User: The target is a DUF488 domain-containing protein.

Target sequence: MVRIKRMYDPPEPGDGRRLLTDRLWPRGMTKEAARIDDWIKELAPSTELRTWFGHDPARWDEFKARYKEELQAKADLLAKLRAEAKKGTITLLFAARDTEHNNAVVLKEMLE

Starting nanobody, numbered sequentially: EVQLVESGGGLVQAGGSLRLSCVASGIIDPDDQQAWYRQPPGNERDWVATIVEGEIDYADSVKGRFTVSRDNAKNTLYLQMNSLEPEDTATYYCWDIDSNIWGQGTLVTVSS

A model of the two together, with the target as the first chain:
Amino acid sequence: MVRIKRMYDPPEPGDGRRLLTDRLWPRGMTKEAARIDDWIKELAPSTELRTWFGHDPARWDEFKARYKEELQAKADLLAKLRAEAKKGTITLLFAARDTEHNNAVVLKEMLE
Amino acid sequence: EVQLVESGGGLVQAGGSLRLSCVASGIIDPDDQQAWYRQPPGNERDWVATIVEGEIDYADSVKGRFTVSRDNAKNTLYLQMNSLEPEDTATYYCWDIDSNIWGQGTLVTVSS
């Protein structure tokens, strides 16, 4: 099972494995408070794509298409996560305030 | 094996300036995110600033007074502190976020 969750929301036992997939570390957070199991920066959008997107919902459709194209180079990592998600719950963590237009939403689509 | 060592702390009058250094004793990935935190006496560590990808993010309480810079050739992270106030009194720590290595800290005391 694949879930997504804001990094700033409290950790819960139902989260399973907690995976940060942002390139940037969440503002002001320590690793102790974050309680992440892994930080998979390799799955984050490129810096160029992230900066261009700028959290602008008008750019969402193009962001998804370009991010999915970037993720084609990460097929082995995605296959590993799909296999893990069949065995238990994984939760993709993100820092963005927009819970509907962020990289974790796209990753969840790719893993399902 | 990598150690971070802060220096440059001391006693300074309110309105004064100090420059802190954080020197790495080994190889640090130049793409690592690095931060300054501070721990006021009897309190928890508070975030001060983070540098990543050439960009710097500051806590609101220090914006305009503190400046972070990094010299990759010297493996050194700097914190220039201007217009110091008594509430800036703390032990200052540098943190290499990606490797999760903290320095031992340097004490800054700002007298009124």

Every structure and outcome here is computed, and none comes from an assay.

Tell me whether the nanobody's Asp57Tyr variant is predicted to gain or lose affinity.

Advisor: Neither; predicted affinity is about unchanged. Asp57, in CDR2, packs against the target's Arg27 and forms a salt bridge with it. Tyrosine loses the bridge but keeps the packing, and its ring may compensate by lying against the arginine. Asp57 stays.

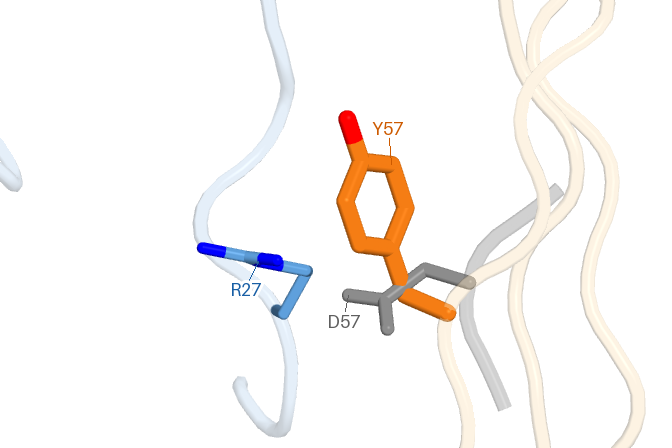
Asp57Tyr beside target Arg27, with the old side chain gray, the new one orange and target residues blue. Dashes in these pictures mark polar contacts in a single prediction; a bond that most other predictions lack is treated as absent in the text.

User: What is the net effect of Val52Leu, Glu53Asn, Asp57Tyr and Trp95His together?

Advisor: A large predicted loss in binding. In the parent sequence, Val52 touches target Leu24, Glu53 pairs with target Arg23 and Arg50, and Trp95 in CDR3 rests against target Trp25, Thr30 and Lys31. Removing two acids and shrinking that ring could be costly, but the variant has no reliable pose to show which matters.

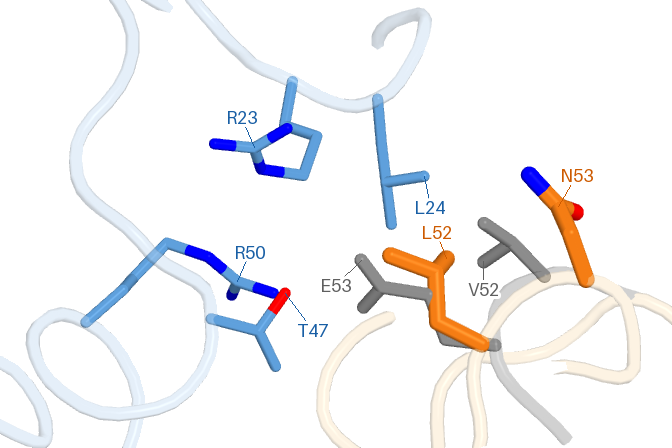
Glu53Asn and Val52Leu near target Arg23, Leu24, Thr47 and Arg50.

User: How do Glu53Met, Asp57Pro, Tyr58Asn and Trp95Ser alter recognition of the target?

Advisor: Predicted recognition worsens sharply, and the binder's placement becomes uncertain. The same acids and ring are gone, and proline may distort the backbone beside Tyr58, which hydrogen-bonds to target Arg27 through its main chain. No single swap can be blamed.

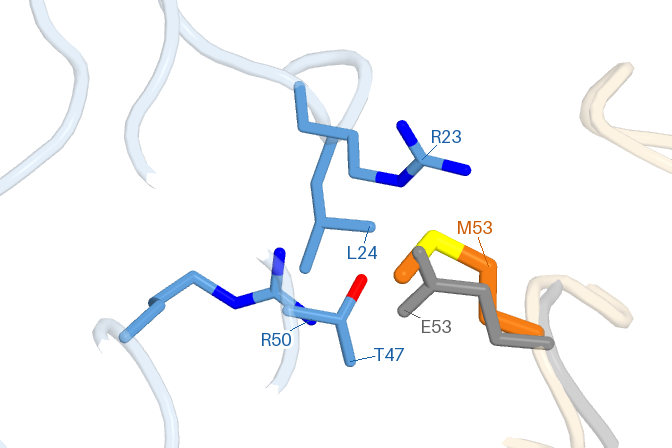
Glu53Met, overlaid on the parent pose, near target Arg23, Leu24, Thr47 and Arg50.

User: How would binding shift with Gln33Trp and Tyr58Gln?

Advisor: It is predicted to weaken greatly. Gln33, in CDR1, hydrogen-bonds to the backbone of target Arg23 and Trp25, amid target Leu24, Trp25 and Trp39. Tryptophan plausibly crowds this site and cannot reproduce the amide's bonds. No dependable pose emerges, and Tyr58Gln may contribute too.

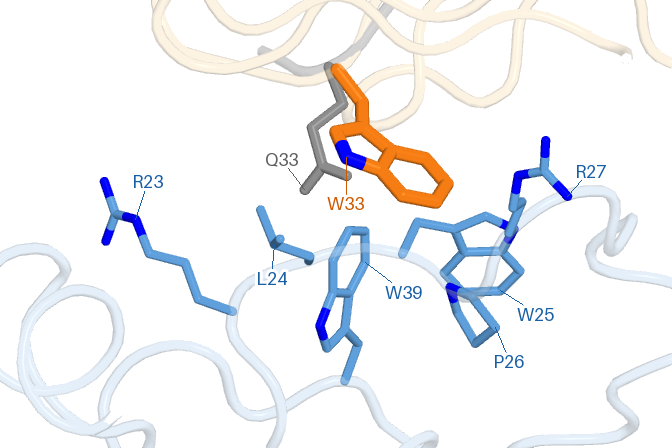
Gln33Trp, overlaid on the parent pose, near target Arg23, Leu24, Trp25 and Trp39.

User: Does Glu53Leu alone make this a weaker binder?

Advisor: Yes, it is predicted to be weaker. Besides its two salt bridges, Glu53 hydrogen-bonds to target Thr47. Leucine can do neither and presumably offers too little in exchange, though its pose is too uncertain to tell.

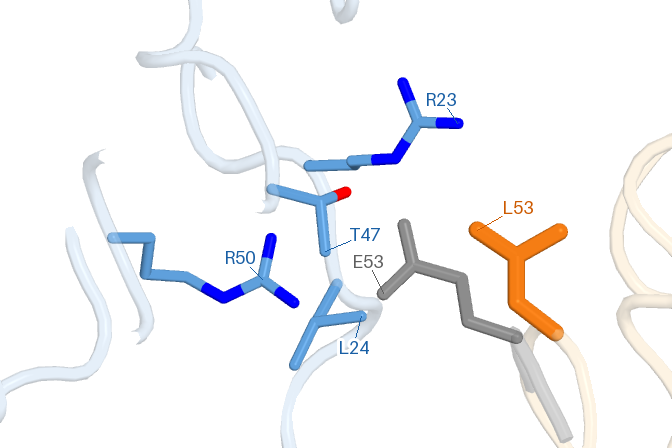
Glu53Leu, overlaid on the parent pose, near target Arg23, Leu24, Thr47 and Arg50.

User: Assume Val52Ala and Asp57Ser are introduced. Is binding predicted to drop?

Advisor: No, it's predicted to rise. Alanine only grazes target Leu24, but the binder's Glu53 now packs there, so the smaller side chain may let CDR2 settle differently. Ser57 still contacts target Arg27, without the salt bridge. Both swaps enter the parent sequence.

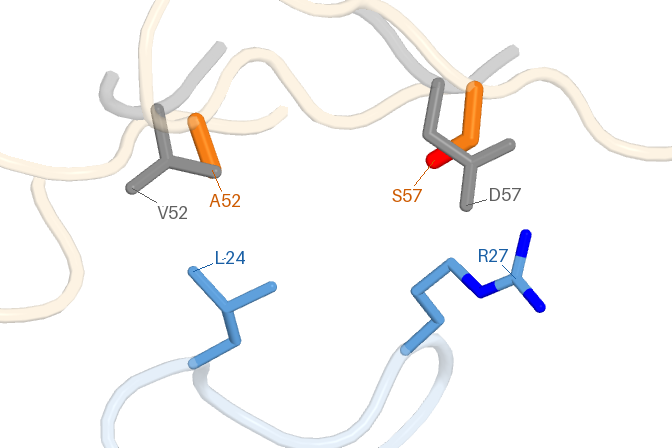
Asp57Ser and Val52Ala beside target Arg27 and Leu24.

User: Does the Asp98Glu, Asn100Tyr variant gain or lose affinity?

Advisor: It loses a great deal of predicted affinity. In CDR3, Asp98 lies against target Trp39 and pairs with target Lys41, while Asn100 touches target Lys31. The longer acid or the bulky ring may fit poorly, but without a trustworthy pose this remains a guess.

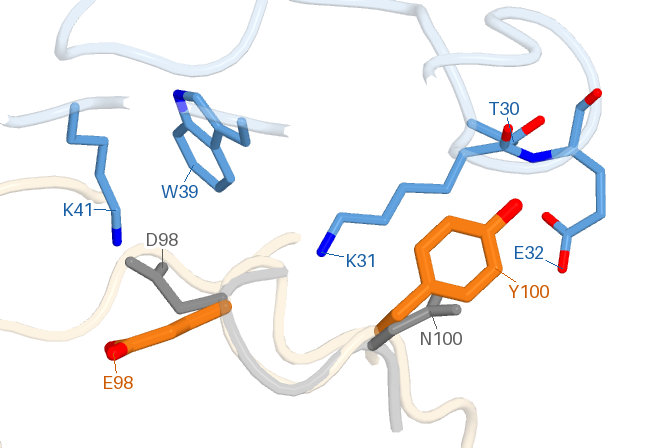
Asp98Glu and Asn100Tyr, overlaid on the parent pose, near target Lys31, Trp39 and Lys41.

User: What is the net effect of Ser57Asp on the parent sequence?

Advisor: A net gain in predicted binding, and the swap is kept. Aspartate restores the salt bridge to target Arg27, the binder's Tyr58 regains its backbone hydrogen bond to that residue, and Glu53 packs against target Thr47. The design now differs from the start only by Val52Ala, so that swap is favorable by itself.

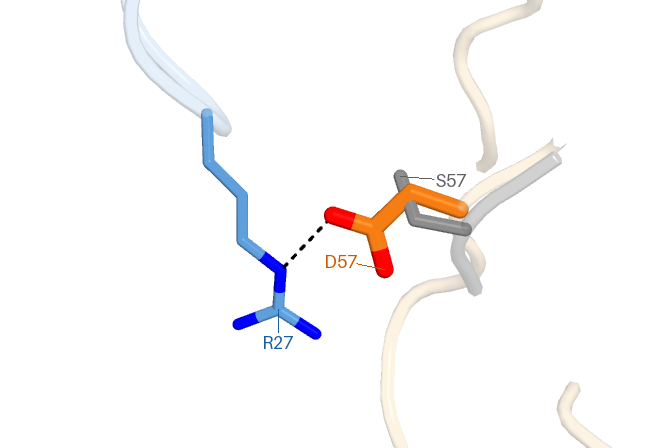
Ser57Asp beside target Arg27.

User: How is recognition altered by Asp57Glu, Ile97Leu, Asp98Gln and Asn100Ser?

Advisor: It is predicted to worsen greatly, with no convincing pose. Ile97, in CDR3, packs against target Trp25 and Trp39 and makes a backbone hydrogen bond to target Lys31. Leucine branches differently, and Gln98 lacks the charge to pair with target Lys41. These swaps look conservative, yet together may spoil a close fit.

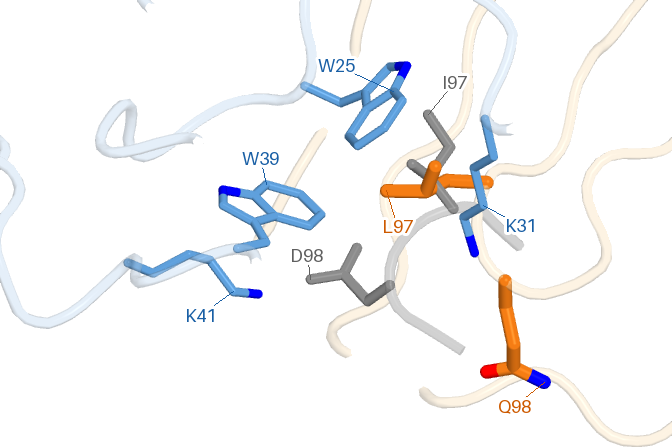
Ile97Leu and Asp98Gln near target Trp25, Lys31, Trp39 and Lys41.

User: How would binding shift if the binder took on Ala52Val, Glu53Leu, Gly54Glu and Asn100Asp?

Advisor: It would weaken sharply, by prediction. Val52 packs against target Leu24 again, but Leu53 loses glutamate's hold on target Leu24, Thr47 and Arg50. Glu54 finds no stable partner, and Asp100 still touches target Lys31. Elsewhere, the binder's Gln33 trades target Trp39 for Trp25, and its Asp98 gains a salt bridge to target Arg23. Earlier rounds make Val52 and Leu53 likely contributors to the loss.

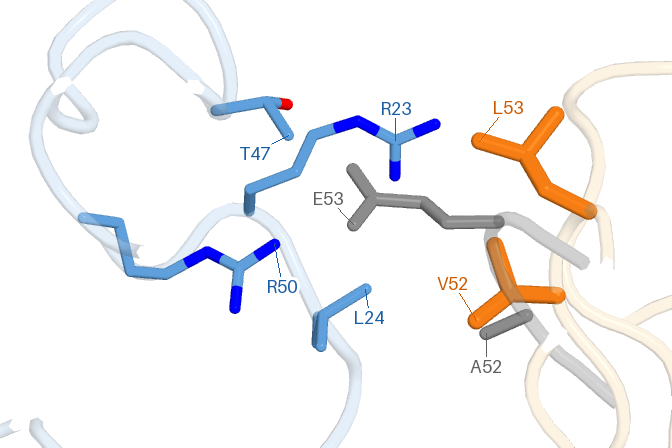
Glu53Leu and Ala52Val near target Arg23, Leu24, Thr47 and Arg50.

User: Do Trp95Tyr and Ile97Arg make it a weaker binder?

Advisor: Yes, far weaker in the prediction, and its position is unresolved. Both original residues pack against target Trp25. Tyrosine offers less surface, while arginine brings positive charge to a hydrophobic site near target Lys31. Either could be responsible.

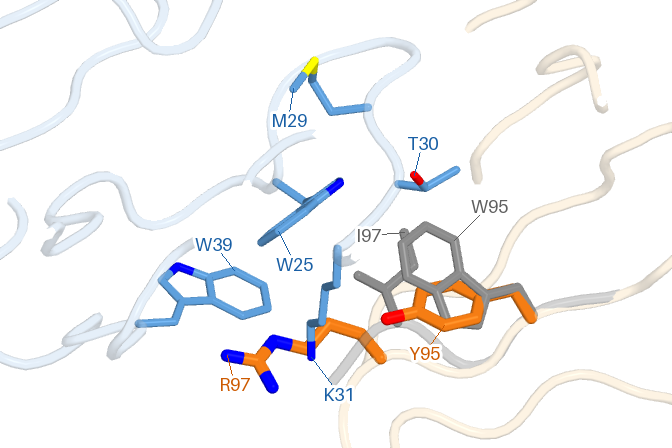
Ile97Arg and Trp95Tyr, overlaid on the parent pose, near target Trp25, Thr30, Lys31 and Trp39.

User: Assume Ala52Ile and Asp98Trp are introduced. Is binding predicted to drop?

Advisor: Yes, it's predicted to drop steeply. Isoleucine adds bulk beside target Leu24, where alanine outperforms valine, and tryptophan cannot form a salt bridge with target Lys41. Both are plausible causes, though no firm pose is available to check.

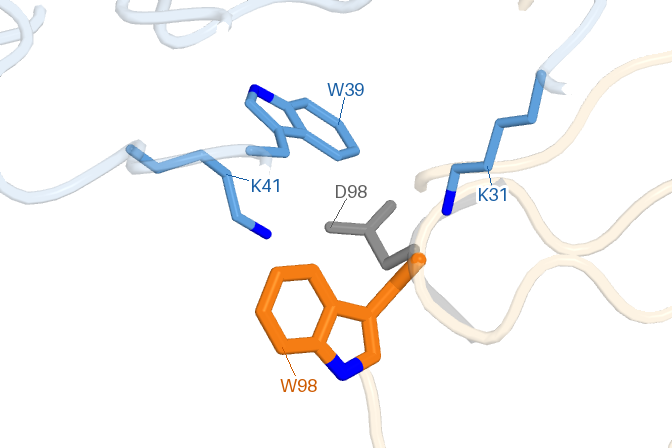
Asp98Trp, overlaid on the parent pose, near target Lys31, Trp39 and Lys41.

User: Tell me whether the Asp57Ser, Ile97Leu variant gains or loses affinity.

Advisor: It loses heavily in predicted affinity. Ser57 hardly reaches target Arg27, and the binder's Tyr58 loses its hydrogen bond there. Leu97 keeps target Trp25 but gives up target Trp39 and the bond to target Lys31. Serine alone is less costly, judging by the Ser57Asp round, which suggests that isoleucine's shape matters.

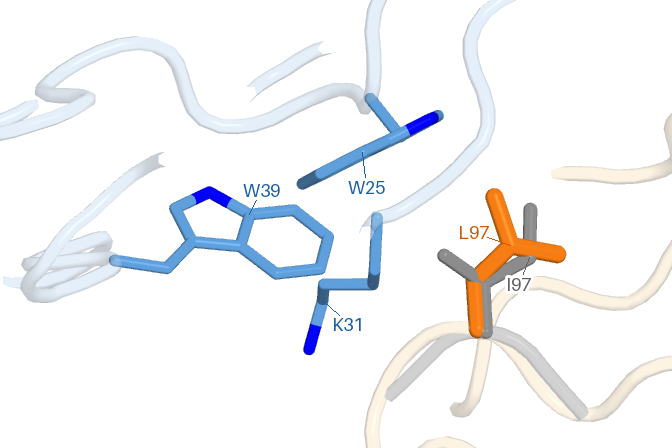
Ile97Leu near target Trp25, Lys31 and Trp39.

User: What is the net effect of Glu53Tyr, Ile56Thr, Ala59Val and Ser99Lys?

Advisor: A predicted net gain, and all four join the parent sequence. Tyr53 gives up glutamate's bonds to target Thr47 and Arg50 and instead packs against target Arg23 and Leu24, surfaces that suit a broad ring. Positions 56 and 99 make no lasting contact before or after, and 59 only brushes target Arg27. Tyrosine is therefore the likeliest cause, although it is not isolated.

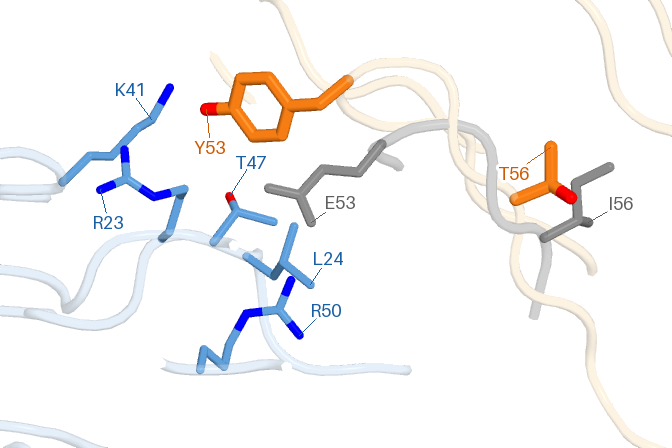
Glu53Tyr and Ile56Thr, with target Arg23, Leu24, Thr47 and Arg50.

User: How does Tyr53His alter the way the binder recognises the target?

Advisor: Predicted recognition worsens. Histidine loses target Arg23 and only skims target Leu24. Its smaller, more polar ring apparently supplies neither tyrosine's packing nor glutamate's salt bridges. Tyr53 stays.

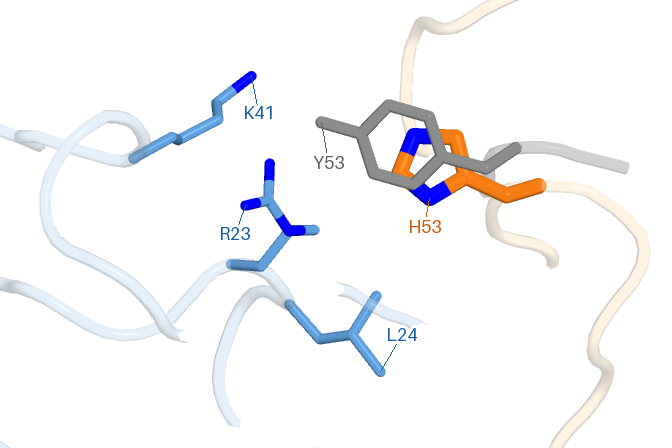
Tyr53His near target Arg23 and Leu24.

User: How would binding shift with Tyr53Asn, Tyr58Ser, Asp98Glu and Asn100Ser?

Advisor: It is expected to weaken greatly. Asn53 loses target Arg23 and scarcely meets target Leu24, while Ser58 lacks the backbone bond to target Arg27. Glu98 and Ser100 preserve their predecessors' contacts, but the binder's Ile97 loses its hydrogen bond to target Lys31. The damage may be spread over both loops.

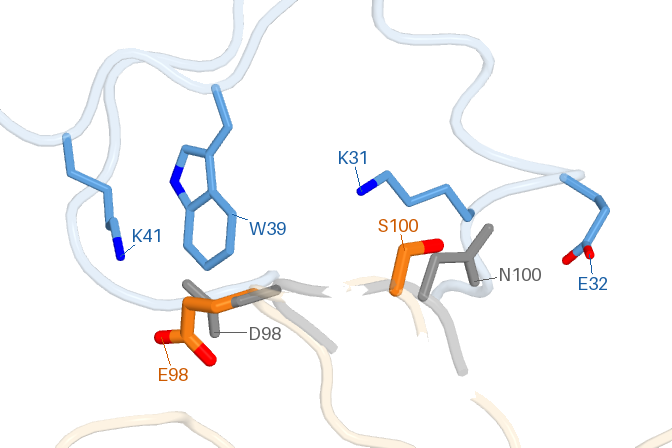
Asp98Glu and Asn100Ser near target Lys31, Trp39 and Lys41.

User: Which design comes out best, and what does this target want?

Advisor: The best carries Val52Ala, Glu53Tyr, Ile56Thr, Ala59Val and Ser99Lys. It has a confidently modelled interface and is predicted to bind far better than the start.

Its sequence is: EVQLVESGGGLVQAGGSLRLSCVASGIIDPDDQQAWYRQPPGNERDWVATIAYGETDYVDSVKGRFTVSRDNAKNTLYLQMNSLEPEDTATYYCWDIDKNIWGQGTLVTVSS

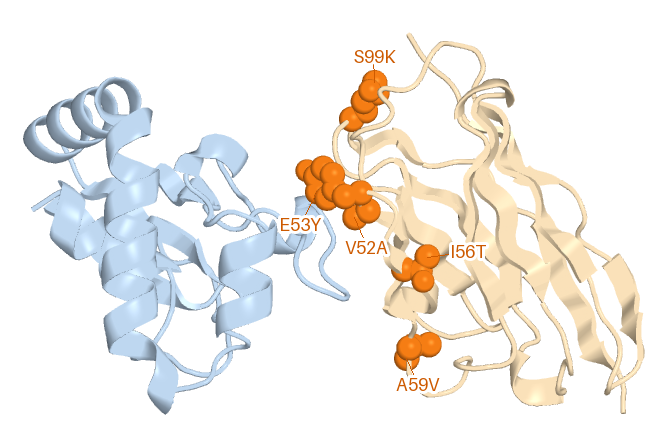
The final complex, with the target pale blue, the binder pale orange and side chains that differ from the start as orange spheres.

The predictions favor a binder that grips the target's loop from Arg23 to Thr30 and reaches its Lys31, Trp39 and Lys41. In CDR2, they favor a small alanine at 52, tyrosine at 53 against target Arg23 and Leu24, and aspartate at 57 paired with target Arg27, with Tyr58 bonding alongside. Glutamate is a workable alternative at 53, whereas leucine and histidine fare worse.

They also favor keeping the binder's Gln33 for its hydrogen bonds to the target backbone, hydrophobic Trp95 and Ile97 against the target's tryptophans, acidic Asp98 by target Lys41, and Asn100 by target Lys31. These positions are changed only in combinations, so their individual needs are less certain. Framework Tyr37 and Trp47 also contact the target loop but are untested.

The changes to avoid are added bulk at binder position 52, replacements at 53 that lose charge without gaining packing, and reshaping of the contacting CDR3 residues, where even conservative swaps accompany large predicted losses.